The starting design was a 67-residue minibinder whose two helices lay along a largely helical, hydrophobic face of its target, a PE family protein.

Target sequence: MTVIEVDPDGLSRSGRALEGAATRFGQAISAFQAELAAFGRPWGSDDIGSLIGAAHDEVSAFAFECFDSALQEIAAAGTDLTDMATRYAEIEAAIKQGFDGLHQALGD

Starting binder sequence: SNISYFSFIHNKVKSIVEYFEKVIDKQLEKLKKIFEGSGDDDFEKYVEELERRLKRALKKLKKALGL

Predicted starting complex, target first:
Amino acid sequence: MTVIEVDPDGLSRSGRALEGAATRFGQAISAFQAELAAFGRPWGSDDIGSLIGAAHDEVSAFAFECFDSALQEIAAAGTDLTDMATRYAEIEAAIKQGFDGLHQALGD
Amino acid sequence: SNISYFSFIHNKVKSIVEYFEKVIDKQLEKLKKIFEGSGDDDFEKYVEELERRLKRALKKLKKALGL
Repeated sequence: MTVIEVDPDGLSRSGRALEGAATRFGQAISAFQAELAAFGRPWGSDDIGSLIGAAHDEVSAFAFECFDSALQEIAAAGTDLTDMATRYAEIEAAIKQGFDGLHQALGD
Repeated sequence: SNISYFSFIHNKVKSIVEYFEKVIDKQLEKLKKIFEGSGDDDFEKYVEELERRLKRALKKLKKALGL
């Protein structure tokens, strides 16, 4: 039986780093939204300003959808890696317990 | 002014995206090292798929933001 050589601790660290990055990305996006709100609408409310505002709002909505999509991909990747690390650690432990059990039955 | 506002937006967006890109690249590099030593073709395929997913998300984000 060939033992798979995977570093579960390294995999777990990469997963947690990506999960942490997703969290910090979300916080940066929220802070950015607050900064935009504090800026107000510098183009004004006349006919020309209203056209600029409508275009800005449409582009902004699309950009934040893209931010959210990227955030979800990073978070999902982080979770997948963390789950994979756990699975490999469990497989390694089960293989070790099988060998230890055989060793005990036959003697040291 | 409008110029000041849009310059602020561009710089802030660029900074956020650059941080995000740096983290992704660093973790992909680490993952490639882990799986390169594994000898498991399924893990190699997984890393290739993950790289594709993350790079596509970055490319889509950059395109949407004019970067």

The binder's first helix ran from target Trp43 past Phe32 and Phe25 to Leu11, and its second returned from target Tyr88 to Phe62. All structures and binding outcomes were computed, and none was measured. Each mutant was compared with the parent sequence, the best design up to that point.

The first mutant combined Ile9 to Leu with Leu31 to Arg. Ile9 had touched target Leu36, and Leu31 target Ser14 and Leu81. Adding these swaps was predicted to make binding far weaker. No reliable pose emerged, so a charge beside target Leu81 was only a plausible cause.

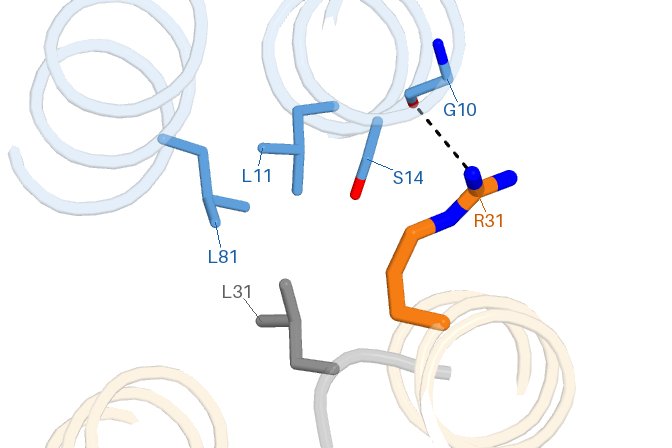
Leu31 to Arg is shown near target Ser14 and Leu81, with the old side chain gray, the new one orange and target residues blue. Throughout, dashed lines are the polar contacts of just the one model drawn; only those that persist from model to model count as bonds in the text.

Leu65, resting on target Ala63 and Phe67, was changed to Met. With this swap, computed affinity was preserved, and the parent sequence was retained. Met65 found no steady partner, but binder Ala57 and Leu61 reached target Ala70, perhaps in compensation.

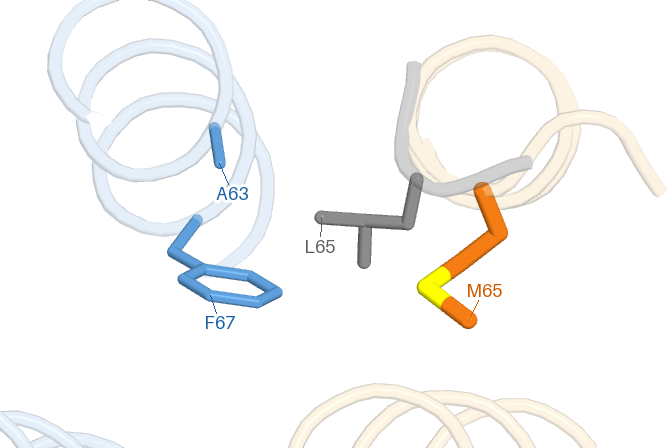
Leu65 to Met is shown with target Ala63 and Phe67.

Phe8 to Leu was paired with Lys12 to His. Phe8 had covered target Glu35, Leu36 and Phe39, while Lys12 lay on target Phe32 and formed a salt bridge with Glu35. In the predictions, this mutant looked like a worse binder than the parent sequence. It could not be placed with confidence, leaving the cause unclear.

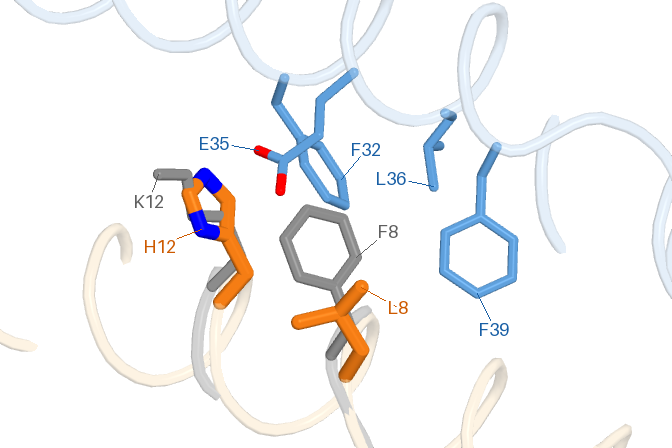
Phe8 to Leu and Lys12 to His are shown with target Phe32, Glu35, Leu36 and Phe39.

Ala57, touching target Glu73 from the second helix, became Pro. Set against the parent sequence, the mutant was predicted to bind far more tightly, and it was carried forward. Pro57 met target Cys66, Ser69 and Ala70, and binder Leu58 and Leu61 gained contacts while Phe43 and Leu50 lost some. Proline usually disrupts helices, but here a bend may have seated this stretch more closely against small target side chains.

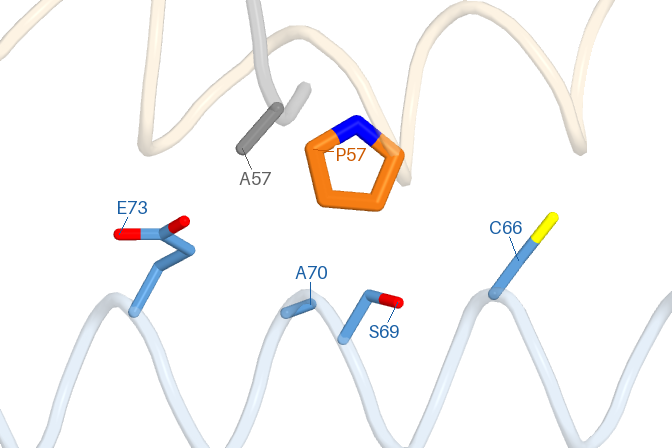
Ala57 to Pro is shown with target Cys66, Ser69, Ala70 and Glu73.

Tyr5 to Arg replaced a ring that lay among target Leu36, Phe39, Pro42 and Trp43 and hydrogen-bonded to His56. When this swap was applied, modelled binding weakened greatly. Arg5 lost target Leu36 and His56, and its charge probably suited the hydrophobic pocket poorly.

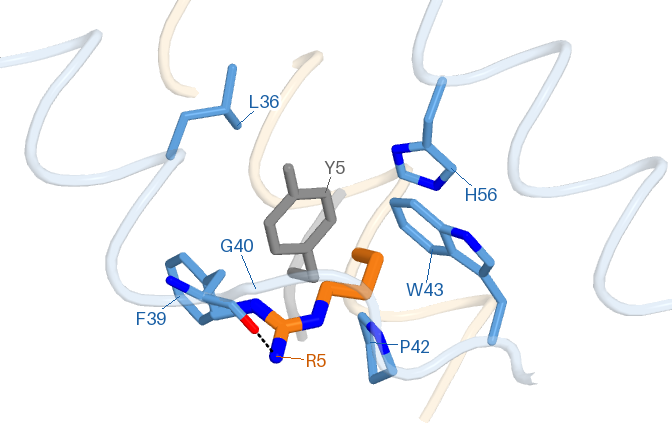
Tyr5 to Arg is shown with target Leu36, Phe39, Trp43 and His56.

Gln27 to Asp came with Leu54 to Lys. Gln27 had hydrogen-bonded to target Ser14 and touched Ala17 and Leu18, while Leu54 leaned on target Glu73 and Ile74. Introducing the pair sharply decreased predicted affinity. Asp27 kept only target Leu18, and Lys54 only target Ile74. The lost hydrogen bond or either new charge could have been responsible.

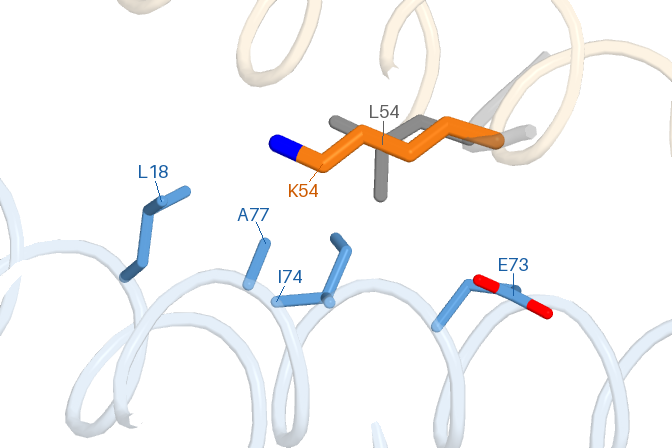
Leu54 to Lys is shown with target Leu18, Glu73, Ile74 and Ala77.

Leu58, in contact with target Ala70, became Arg. Adding this swap was expected to make binding much weaker. Arg58 made no lasting contact, and binder Pro57 left target Cys66, suggesting that the charge unsettled the close fit there.

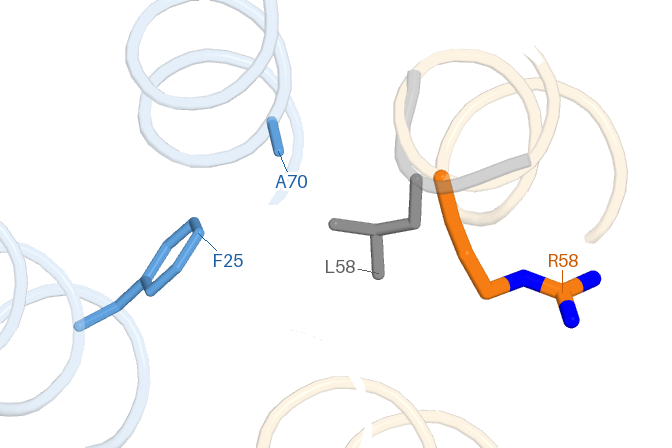
Leu58 to Arg is shown with target Phe25 and Ala70.

Tyr19 to Asp accompanied Phe20 to Met. Tyr19 had grazed target Arg24, and Phe20 lay against target Ala21, Arg24 and Phe25. With both swaps made, computed affinity climbed, and this mutant became the parent sequence. Asp19 touched target Phe25, while Met20 reached target Phe25, Phe67, Ala70 and Leu71. Flexible methionine may have fitted better between the target helices, although neither swap was tested alone.

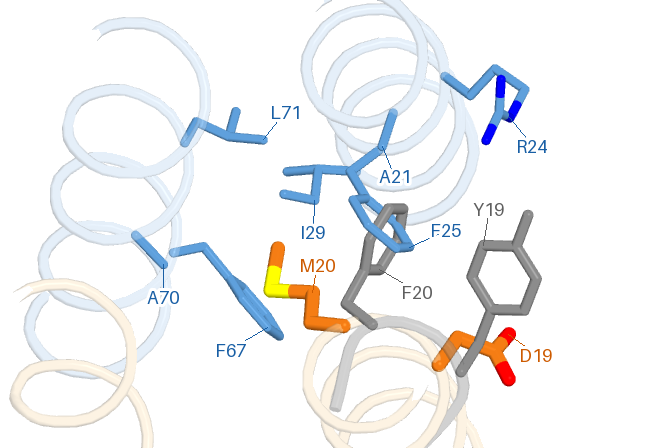
Tyr19 to Asp and Phe20 to Met are shown with target Arg24, Phe25, Phe67, Ala70 and Leu71.

Leu61, seated on target Ala63, Cys66 and Phe67, became Gln. As modelled, the mutant looked like neither a better nor a worse binder than the parent sequence. Gln61 gave up target Phe67, but a hydrogen bond to the Ala63 backbone possibly offset the loss.

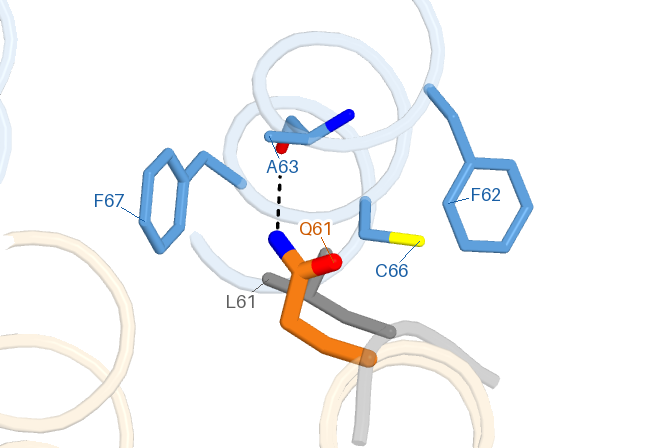
Leu61 to Gln is shown with target Ala63, Cys66 and Phe67.

Ile16 to Arg altered a contact with target Ile29, Phe32 and Phe67. Compared with the parent sequence, the mutant was predicted to bind more weakly. Arg16 traded target Phe32 for Ala28, and its charge was probably unwelcome in this nonpolar patch.

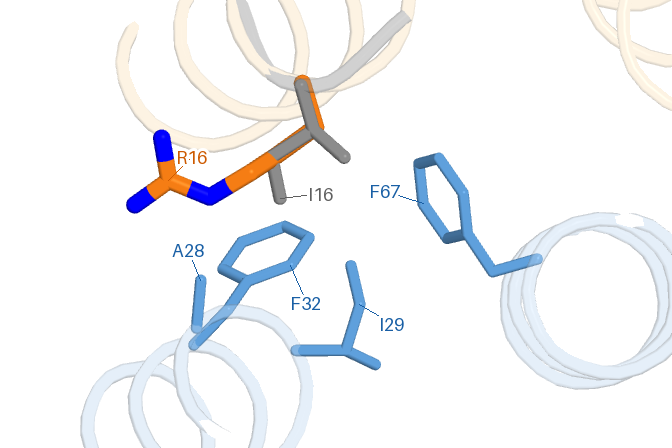
Ile16 to Arg is shown with target Ala28, Ile29, Phe32 and Phe67.

Phe8 to Leu was then made alone, removing a ring from target Phe32, Glu35, Leu36 and Phe39. When it was applied, binding was expected to persist about unchanged. Leu8 kept target Glu35 and Phe39, which apparently sufficed. This implicated Lys12 to His in the earlier pair, although the parent sequence had since changed.

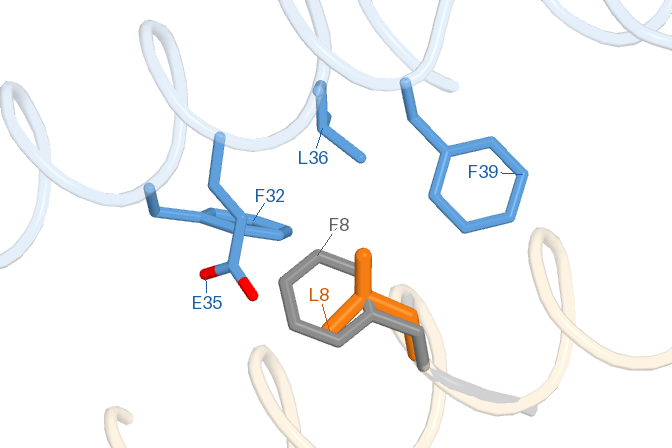
Phe8 to Leu is shown with target Phe32, Glu35, Leu36 and Phe39.

Phe35, against target Val6, Leu11 and Met84, became Ser. Introducing serine left predicted affinity essentially unchanged. Ser35 had no stable contact, but binder Ser38 touched target Val6 and formed a backbone hydrogen bond with Glu5, which may have compensated.

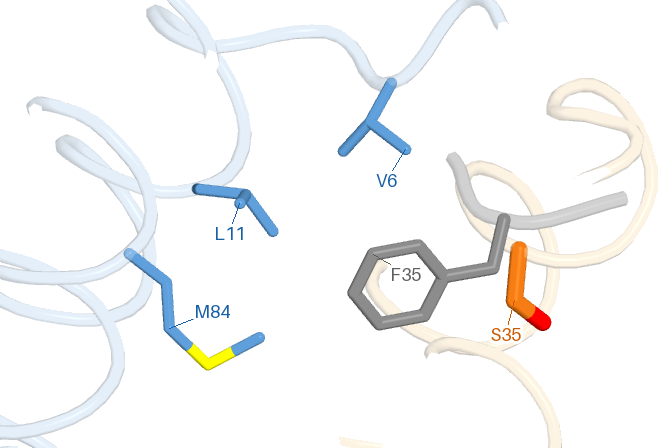
Phe35 to Ser is shown with target Val6, Leu11 and Met84.

Ile16 to Tyr revisited the patch of target Ile29, Phe32 and Phe67. Adding tyrosine was predicted to make little difference to binding. Tyr16 kept those partners and hydrogen-bonded to the target Ala28 backbone, suggesting room for an uncharged ring. Binder Lys12 lost its salt bridge to target Glu35 without evident net cost.

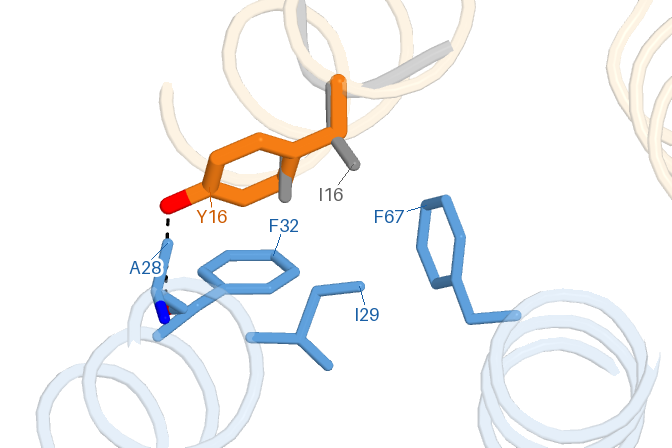
Ile16 to Tyr is shown with target Ala28, Ile29, Phe32 and Phe67.

Phe43, which touched target Val6 and Tyr88, became Asp. With this swap, modelled affinity held steady. Asp43 hydrogen-bonded to target Tyr88, so a polar contact could apparently replace packing at this end.

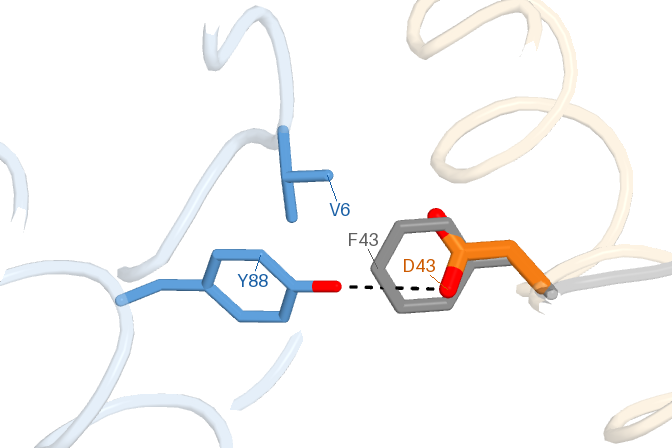
Phe43 to Asp is shown with target Val6 and Tyr88.

Tyr5 to Leu returned to the pocket of target Leu36, Phe39, Pro42, Trp43 and His56. The mutant looked comparable to the parent sequence in predicted binding. Leu5 kept target Phe39, Pro42 and Trp43, just as arginine had, which pointed to charge rather than lost contacts as arginine's problem.

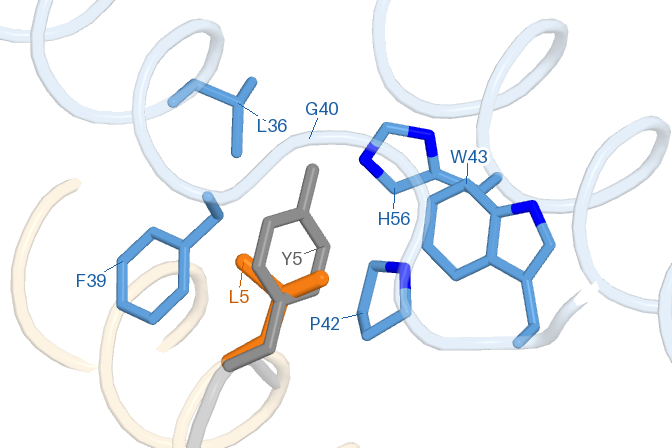
Tyr5 to Leu is shown with target Phe39, Pro42, Trp43 and His56.

Phe8 to Met was combined with Lys60 to Arg. Phe8 had spanned target Phe32, Glu35, Leu36 and Phe39, whereas Lys60 only brushed target Phe62 and Cys66. Mutant and parent sequence were computed to bind about equally. Met8 retained target Phe39 and Arg60 lay on target Phe62, consistent with both positions being tolerant.

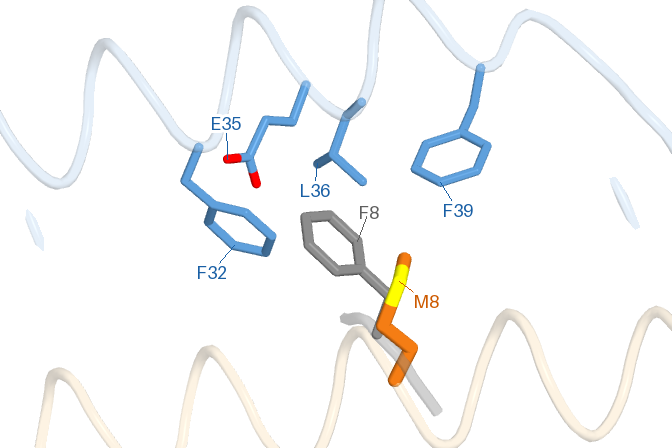
Phe8 to Met is shown with target Phe32, Glu35, Leu36 and Phe39.

Ile9, touching target Leu36, became Phe. When this swap was applied, predicted binding strengthened, and the mutant became the parent sequence. Phe9 kept target Leu36 and added Phe32, His56 and Ser60, probably filling space that isoleucine had left open.

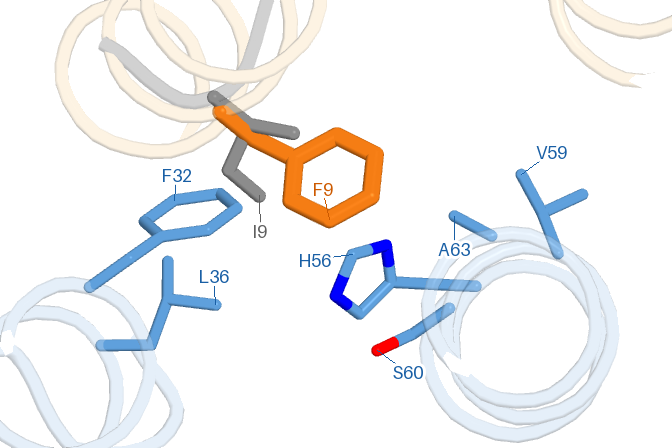
Ile9 to Phe is shown with target Phe32, Leu36, His56 and Ser60.

Leu61 to Val shortened the side chain on target Ala63, Cys66 and Phe67. Introducing valine left computed affinity much the same, and it was not kept. Val61 retained target Ala63 and Cys66, so reaching Phe67 from here seemed dispensable.

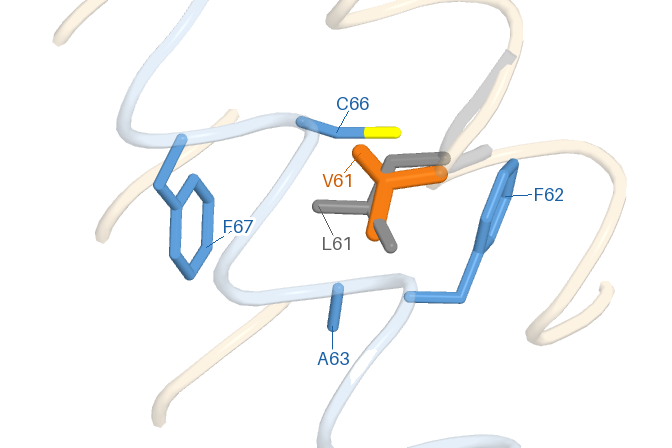
Leu61 to Val is shown with target Ala63, Cys66 and Phe67.

The best design overall carried Ile9 to Phe, Tyr19 to Asp, Phe20 to Met and Ala57 to Pro. Its interface was modelled with confidence, and it was predicted to bind far better than the start.

Final binder sequence: SNISYFSFFHNKVKSIVEDMEKVIDKQLEKLKKIFEGSGDDDFEKYVEELERRLKRPLKKLKKALGL

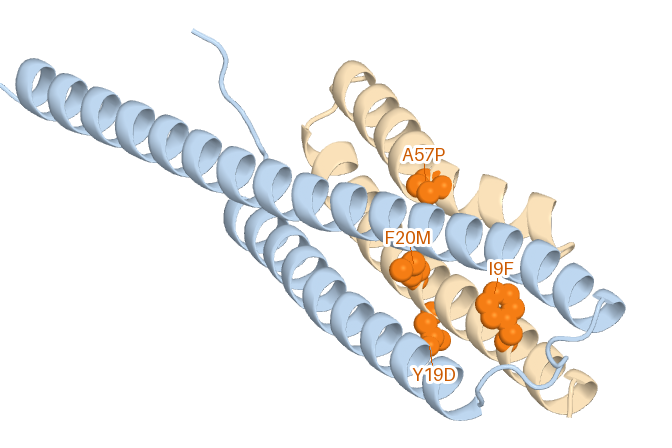
The final complex is shown with the target pale blue, the binder pale orange and the side chains that differ from the start as orange spheres.

Taken together, the predictions favored a hydrophobic binder face along target Phe25, Phe32, Leu36, Phe67 and Ala70. On the binder's second helix, they preferred Pro57 against target Cys66, Ser69 and Ala70, with nonpolar Leu58 beside it. On the first, they preferred a large aromatic side chain at position 9, Met20 together with Asp19, and uncharged residues at positions 5 (Tyr or Leu) and 16 (Ile or Tyr). Binder positions 8, 35, 43, 60, 61 and 65 tolerated change, including polar residues at 35, 43 and 61, where new hydrogen bonds formed at or near the site. The predictions disfavored arginine at binder positions 5, 16 and 58. Less certainly, because the evidence came from paired swaps, they also favored keeping the binder's Lys12, Gln27, Leu31 and Leu54.